# Mutating a nanobody against a PIN domain nuclease

The surface this nanobody covers is a mostly helical patch on a PIN domain nuclease from Lentisphaerota. Hydrophobic side chains lie among charged and polar ones, and a short loop contributes a valine and a lysine.

Target sequence: MIILDTDICIELLRGNKQIIKKRSETEEPIGISFITVGELYYGAAKSVKPEYNTMLVEKFLLTALIFGSSCDSMKRFGQMKAELEKEGLRLADADLLVASIVQSASGTLVTGNTKHFSRIKALPVVNWLR

Starting nanobody sequence: QVQLVESGGGLVQAGGSLRLACIASGRTFSDYEMAWFRQAPGKEREFVAAIDNLGDFTYYGESVKGRFTISRDNAKNTVYLQMNRLKPEDTAVYFCAAHGAGYMRGLGPKDFDFWGQGTQVTVSS

Co-folded model of the target and the binder:
């Protein structure tokens, strides 16, 4: 299972040929977290073309599996946050929510920010931008 | 990988109308957002109007809103600018521009990849 971070989704929606090629090589449906859905709609609402960009987001969402929260993913979120705090590390709650959802789905996170997520143990991460 | 050729410019009296056309050559015209910009002597290139790749959304510069209409015919690979109630201040070279449609693309000159040669519009008082 491959779950895309927001930055990858933005590049896909912008027509980045490398990212489109990477997706076309994936035979299964892609997943995204509900956090990413919210961030894409926020970007559309803030843009100079909010109605057009909202339409692009809605069309994209028809092609993806959307992962919400569960008791298992929220248990993982709490454990992950507590472990990072013991190590003196901080990640925003939104990033921890994305990471916990990916773990709960037994997935691999695709992101351009692999250094950011490398702080989380037992999270498979790949970078389609490099 | 798209070439743009404008036509329809010329001299017109204030209050008159003019219709510009821009014909695109190349593949997949329906993948491109199209725009019109204009540049008066000694001024920077100014956004006039834009239309998305399918023709569902249009955008206008404040100075032309209500007077100009952008449209497209994807079967003819053509974008149009209907200019009504022309003013001397509308005198400029009008450029057709294109970029691949996509998420959060802007409407400034730097946001467009392909440009026509321009067509002169002169509005006499």
């Amino acid at each position: 299972m491959i779950i895309l971070d927001t930055d990858i989704c933005i590049e896909l929606l912008r027509g980045n040929k490398q990212i489109i090629k990477k997706r076309s090589e994936t035979e299964e449906p892609i997943g995204i977290s509900f956090i990413t859905v919210g961030e894409l709609y926020y970007g559309a609402a803030k843009s100079v073309k909010p109605e057009y960009n909202t339409m692009l987001v809605e069309k994209f969402l028809l092609t993806a599996l959307i992962f919400g929260s569960s008791c298992d993913s929220m248990k993982r979120f709490g454990q992950m946050k507590a472990e990072l705090e013991k190590e003196g590390l901080r990640l925003a709650d939104a990033d921890l929510l994305v990471a916990s959802i990916v773990q709960s789905a037994s997935g691999t996170l695709v992101t351009g920010n692999t250094k950011h997520f490398s702080r989380i143990k037992a999270l498979p991460v790949v970078n389609w931008l490099r | 990988q798209v070439q743009l050729v404008e036509s329809g410019g010329g001299l017109v009296q204030a209050g008159g109308s003019l219709r510009l056309a821009c014909i695109a050559s190349g593949r997949t015209f329906s993948d491109y957002e199209m725009a019109w910009f204009r540049q008066a002597p000694g001024k920077e290139r100014e956004f006039v109007a834009a239309i998305d790749n399918l023709g569902d959304f249009t955008y206008y510069g404040e100075s032309v809103k209500g007077r100009f209409t952008i449209s497209r015919d994807n079967a003819k690979n053509t974008v149009y600018l209907q200019m009504n109630r022309l003013k001397p201040e509308d005198t400029a070279v009008y450029f057709c521009a294109a970029h691949g449609a996509g998420y959060m693309r802007g409407l400034g000159p730097k946001d467009f990849d392909f440009w026509g040669q321009g067509t002169q519009v002169t509005v006499s008082s």

Every effect reported here rests on a model's assessment of a predicted interface, so structures and outcomes alike are computed, not measured.

Residues are numbered sequentially along each chain, without an antibody numbering scheme. The binder's CDR1 loop meets target Lys49, and CDR2 covers target Lys49, Glu51 and Tyr52. CDR3 reaches from that lysine across to target Leu13 and Arg14. All mutations are in the binder, and each mutant is compared with its parent, the best design up to that point.

1. Binder Ala101, in CDR3, grazes target Tyr52. What impact does p.Ala101Ile have on binding strength? Predicted binding strength decreases. Isoleucine only brushes target Arg14 and Tyr52, while binder Arg105 loses its hydrogen bonds to target Arg14 and Lys49. The extra bulk probably disturbs the loop.

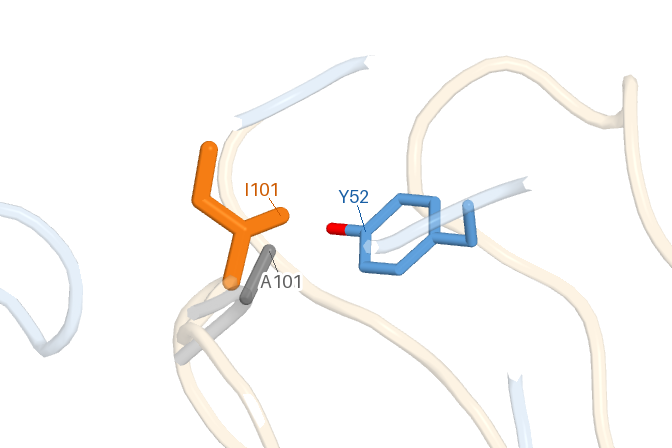
Binder p.Ala101Ile beside target Tyr52, with the old side chain gray, the new one orange and the target blue. These views use one predicted model apiece and draw its polar contacts as dashes; the text follows the consensus of the predictions, so the two can differ.

2. Binder Tyr103, in CDR3, nestles among target Ile10, Leu13, Leu40, Ala44, Asn53 and Val57, with hydrogen bonds from its side chain and backbone. Does p.Tyr103Glu enhance binding? No, predicted binding is about the same. Glutamate lies against target Arg14 and Gly15 instead. Binder Met104 trades its contacts for a backbone bond with target Leu13, and binder Glu33 gains target Tyr52. This rearrangement may offset the lost packing, and the parent stays.

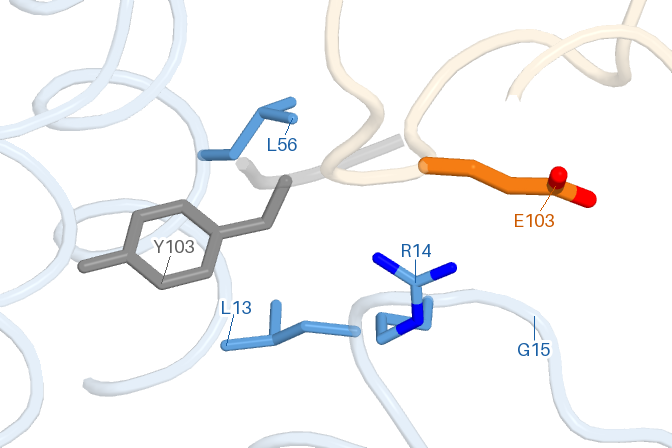
Binder p.Tyr103Glu near target Leu13, Arg14, Gly15 and Leu56, with the parent overlaid on the new pose.

3. Binder Ala101 sits just within reach of target Tyr52. Does p.Ala101Pro leave binding unchanged? No, predicted binding falls sharply. The model cannot place the binder with confidence. Proline restricts the backbone and removes an amide hydrogen, which may distort CDR3.

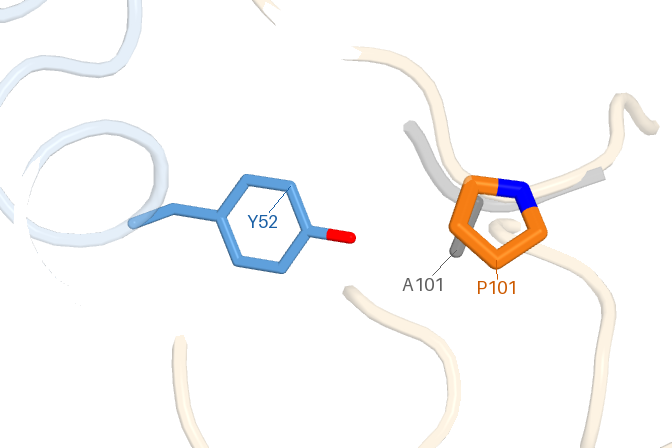
Binder p.Ala101Pro with target Tyr52.

4. Binder Arg105, in CDR3, hydrogen-bonds to the backbone of target Arg14, and its own backbone bonds to target Lys49. If p.Arg105Pro is introduced, is binding predicted to drop? Yes, steeply. No reliable complex emerges. Proline cannot supply the side-chain bond and may bend the backbone away from the target.

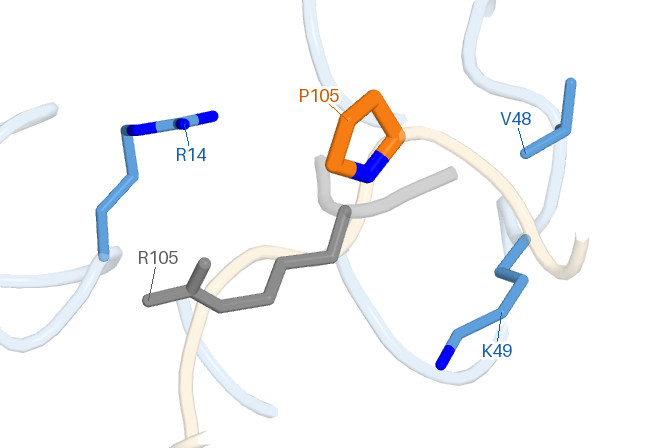
Binder p.Arg105Pro with target Arg14, Val48 and Lys49.

5. Binder Arg105 links target Arg14 and Lys49 through those same bonds. Is binding diminished by p.Arg105Lys? No, it is predicted to be enhanced, and this mutant becomes the parent. Lysine keeps the backbone bond to target Lys49 and rests against target Arg14, which gains a bond from the backbone of binder Met104. The slimmer side chain may let the loop settle more comfortably.

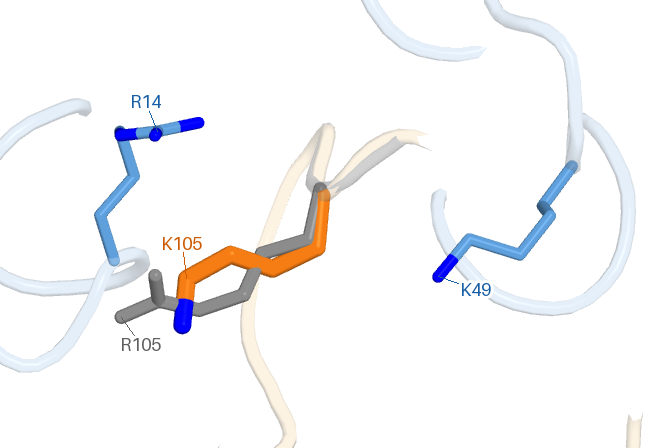
Binder p.Arg105Lys with target Arg14 and Lys49.

6. Binder Glu33, in CDR1, forms a salt bridge with target Lys49, while binder Ala101 skims target Tyr52. Do p.Glu33Arg and p.Ala101Gly together give better affinity than the parent has? No, predicted affinity is far poorer. The binder's placement becomes uncertain. Arginine could repel the lysine and glycine could loosen CDR3, but their effects cannot be separated here.

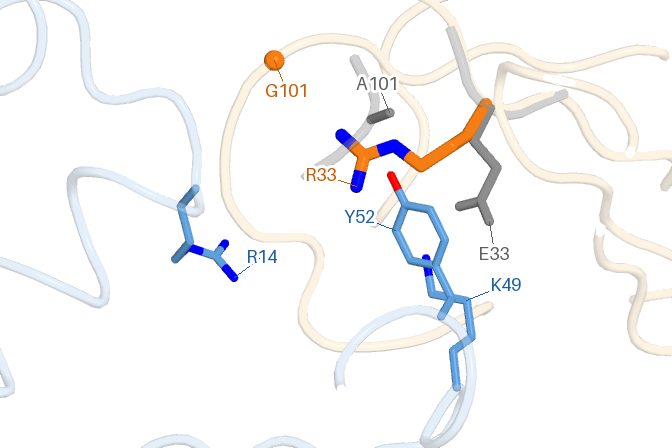
Binder p.Glu33Arg and p.Ala101Gly overlaid on the parent's pose, with target Arg14, Lys49 and Tyr52.

7. Binder Tyr59, in CDR2, leans on target Lys49. How does p.Tyr59Ser affect binding strength? Modelled binding strength decreases. Serine scarcely reaches target Val48, and the binder shifts. Despite some new packing, binder Glu33 loses its salt bridge, binder Asp52 leaves target Tyr52, and binder Lys105 nears the like charge of target Arg14. The ring probably helps hold the binder's orientation.

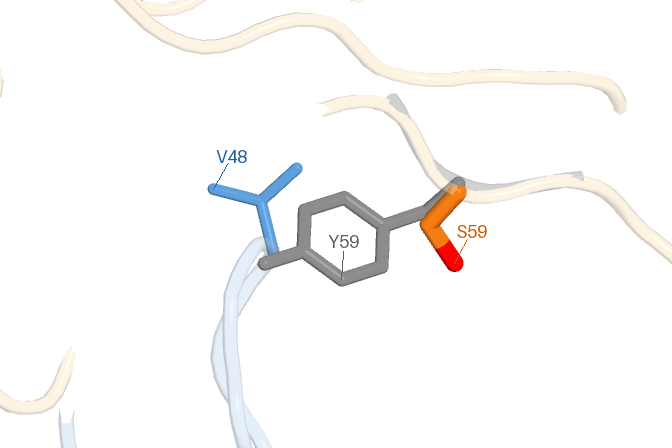
Binder p.Tyr59Ser near target Val48, with the parent overlaid on the new pose.

8. Binder Glu33 lies against target Lys49 and pairs with its charge. Does p.Glu33Gln enhance binding? No, it reduces predicted binding. Glutamine hydrogen-bonds to target Lys49 and Tyr52 and packs against the latter. Because the two side chains are similar in size, the lost negative charge is the likely cost.

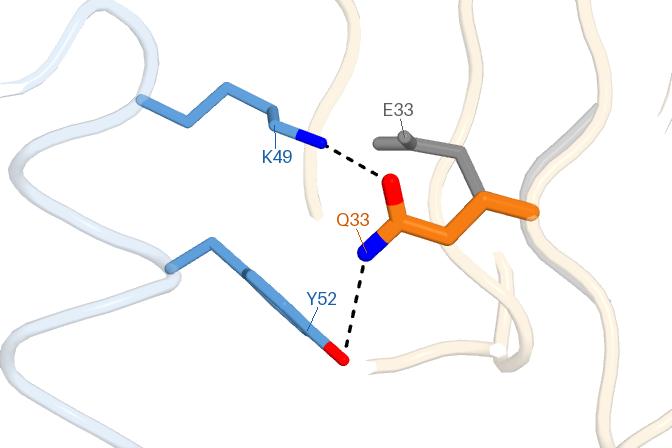
Binder p.Glu33Gln with target Lys49 and Tyr52.

9. Binder Ala101 makes only glancing contact with target Tyr52. Does p.Ala101Met leave binding unchanged? No, computed binding goes far down. Methionine does pack against target Tyr52, but binder Asp52 and Asn53 lose their contacts with that ring, and binder Met104 loses its backbone bond to target Arg14. A long side chain here seems to crowd out other interactions.

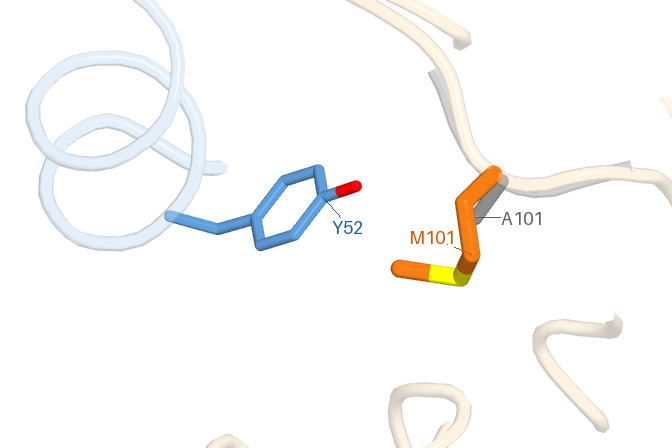
Binder p.Ala101Met with target Tyr52.

10. Binder Phe57, in CDR2, rests on target Glu51 and Tyr52. With p.Phe57Ile, is binding predicted to drop? Yes, by a large margin. The model finds no dependable arrangement of the two proteins. Isoleucine is also hydrophobic, but its branched shape probably cannot replace a broad, flat ring.

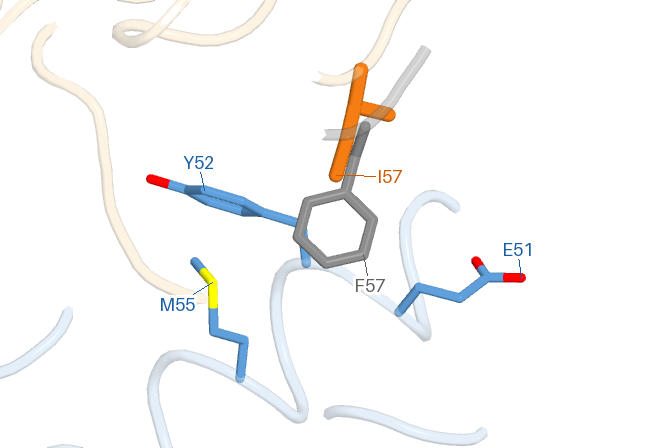
Binder p.Phe57Ile with target Glu51, Tyr52 and Met55.

11. The ring of binder Phe57 spans target Glu51 and Tyr52. Is binding diminished by p.Phe57His? Yes, predicted binding is greatly diminished. Histidine retains packing with target Tyr52 alone. Its ring is smaller and more polar, so this result and the isoleucine one suggest a need for size, flatness and hydrophobicity together.

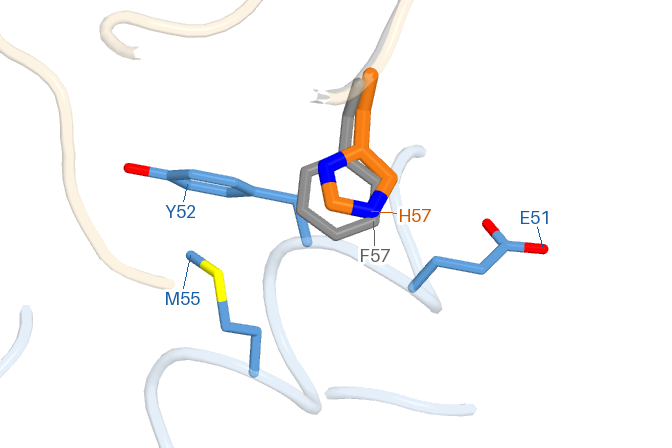
Binder p.Phe57His with target Glu51, Tyr52 and Met55.

12. Binder Asp56, in CDR2, has no consistent target contact, and binder His99, in CDR3, grazes target Lys49. Do p.Asp56Ile and p.His99Gln give better affinity than the parent has? Yes, predicted affinity is better, and both are carried forward. Isoleucine brushes target Met55, glutamine still only grazes target Lys49, and binder Tyr59 gains a hydrogen bond to the backbone of target Tyr52. The benefit may be indirect, and neither mutation can be credited alone.

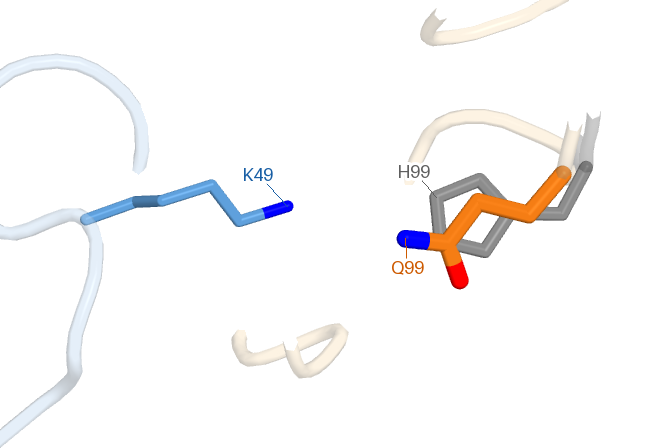
Binder p.His99Gln with target Lys49.

13. In the new parent, binder Glu33 still forms its salt bridge with target Lys49. What does p.Glu33Gln do to binding strength here? Predicted binding strength decreases again. Binder Gln33 and Gln99 both hydrogen-bond to that lysine, while binder Tyr59 loses its bond to target Tyr52. Neutral hydrogen bonds appear to be an incomplete substitute for the charge pair.

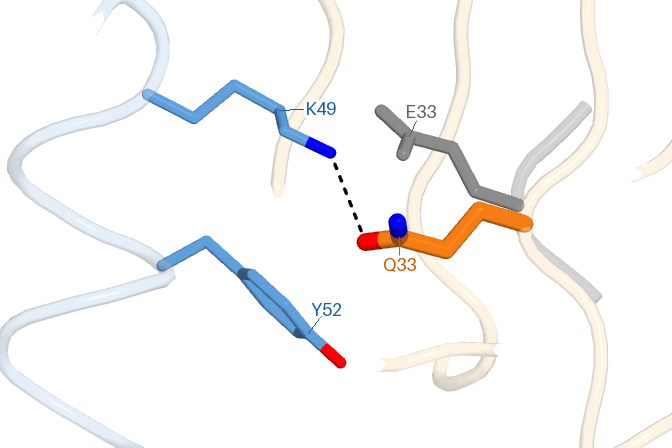
Binder p.Glu33Gln beside target Lys49 and Tyr52.

14. Binder Glu33 pairs with target Lys49, and binder Asp52, in CDR2, sits against target Tyr52. Does combining p.Glu33Thr with p.Asp52Gln enhance binding? No, it strongly reduces predicted binding. The complex cannot be modelled reliably. Losing the salt bridge plausibly contributes, though the share of each mutation is unknown.

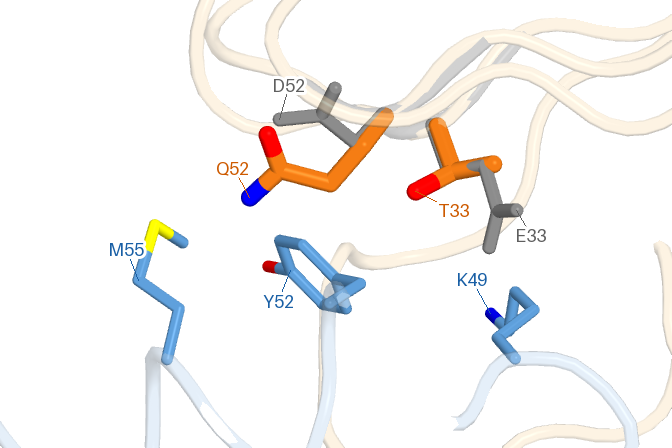
Binder p.Glu33Thr and p.Asp52Gln overlaid on the parent's pose, with target Lys49, Tyr52 and Met55.

15. In CDR3, binder Gly100 makes no lasting target contact, while binder Met104 covers target Gly43 and bonds through its backbone to target Arg14 and Asn53. Do p.Gly100Arg and p.Met104Gly leave binding unchanged? No, modelled binding goes down. Arginine finds no stable partner, glycine keeps only the bond to target Asn53, and binder Lys105 no longer rests on target Arg14. Lost packing may be responsible, but either mutation could also reshape the loop.

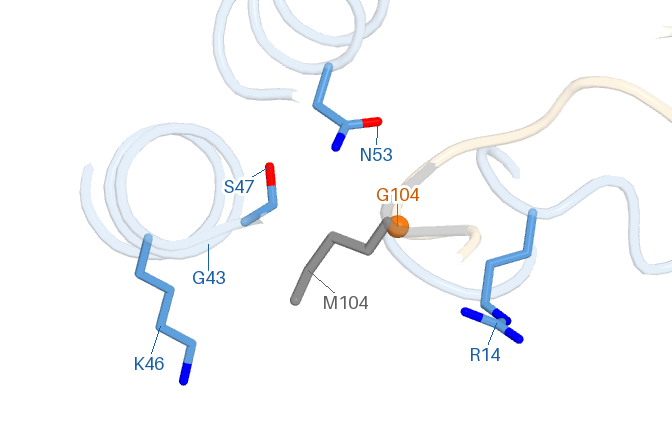
Binder p.Met104Gly with target Arg14, Gly43, Lys46, Ser47 and Asn53.

16. Binder Met104 lies over target Gly43, with backbone bonds to target Arg14 and Asn53. If p.Met104Leu is introduced, is binding predicted to drop? No, it is predicted to rise, and this mutant becomes the parent. Leucine makes the same contacts, so they do not explain the gain. A less flexible hydrophobic side chain may simply fit this spot better.

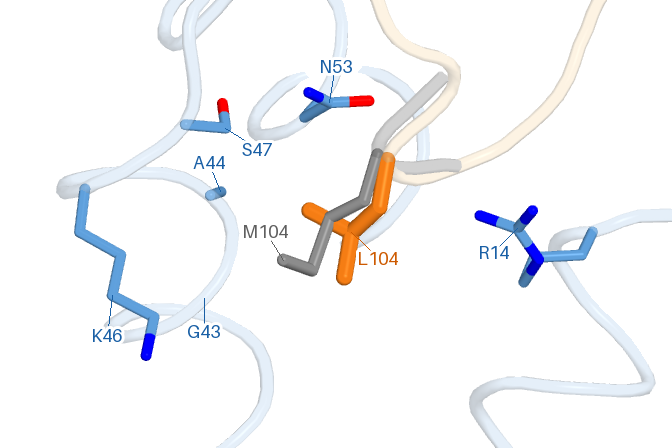
Binder p.Met104Leu with target Arg14, Gly43, Ala44, Lys46, Ser47 and Asn53.

17. Binder Tyr103 occupies the largely hydrophobic patch around target Leu13 and Leu40, and binder Leu107, also in CDR3, lies against target Val48 and Lys49. Is binding diminished by p.Tyr103Thr with p.Leu107Ile? Yes, predicted binding is much diminished. No trustworthy placement is found. Both new side chains branch close to the backbone and may strain the loop. Since glutamate is tolerated at binder position 103, losing tyrosine need not be the whole explanation.

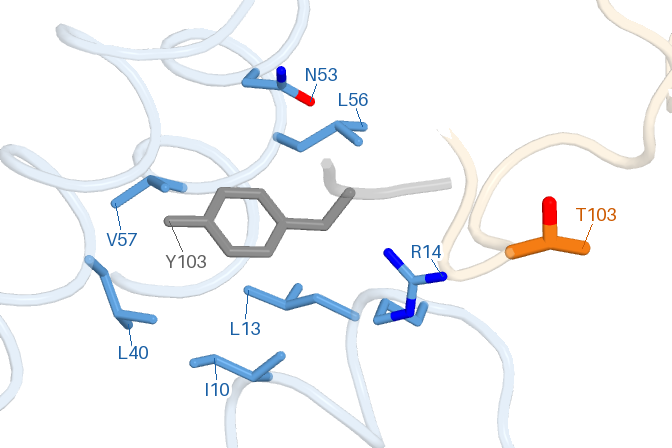
Binder p.Tyr103Thr overlaid on the parent's pose, with target Ile10, Leu13, Arg14, Leu40, Asn53, Leu56 and Val57.

18. Binder Lys105 rests against target Arg14 and bonds through its backbone to target Lys49. Does p.Lys105Trp give better affinity than the parent has? No, predicted affinity is poorer. Tryptophan keeps the backbone bond but exchanges the packing for a hydrogen bond to the backbone of target Arg14, resembling the original arginine. Lysine's slender chain may suit this space better than either broad group.

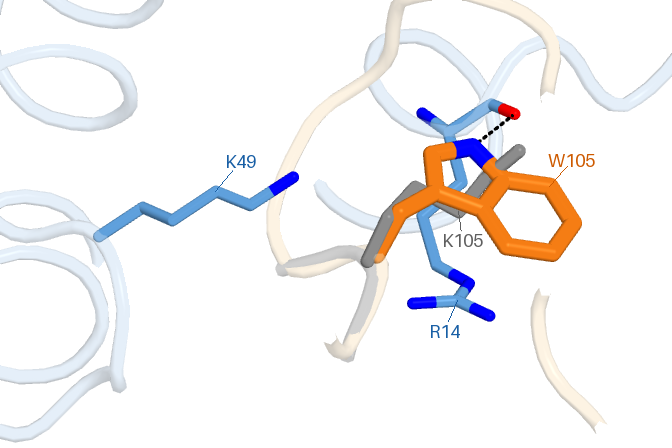
Binder p.Lys105Trp with target Arg14 and Lys49.

The best design overall is mutant 16, which carries p.Asp56Ile, p.His99Gln, p.Met104Leu and p.Arg105Lys. It is predicted to bind far better than the starting nanobody, and its interface is modelled with confidence.

Final sequence: QVQLVESGGGLVQAGGSLRLACIASGRTFSDYEMAWFRQAPGKEREFVAAIDNLGIFTYYGESVKGRFTISRDNAKNTVYLQMNRLKPEDTAVYFCAAQGAGYLKGLGPKDFDFWGQGTQVTVSS

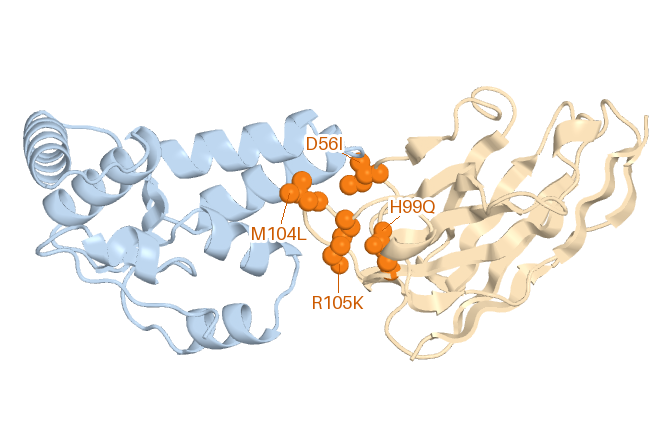
The whole final complex, with the target pale blue, the binder pale orange and side chains that differ from the start as orange spheres.

Around target Lys49, the predictions favor a negative charge at binder position 33 and a tyrosine at 59, with binder Leu107 alongside. Over target Glu51, Tyr52 and Met55, they favor the large nonpolar ring of binder Phe57. Binder Asp52, Asn53 and Leu54 also meet this helix, though none is tested alone. Binder Ile56 and Gln99 are favored as a pair, despite little direct contact.

In CDR3, the predictions favor a small alanine at binder position 101, leucine at 104 over target Gly43, and lysine at 105 against target Arg14. Binder Tyr103 makes extensive contacts, yet glutamate fares about as well in a rearranged interface, so contacts alone do not show that a residue is indispensable. The changes to avoid in the binder, by these predictions, are bulk at 101, proline at 101 or 105, tryptophan at 105, loss of charge at 33, and smaller replacements for the rings at 57 and 59.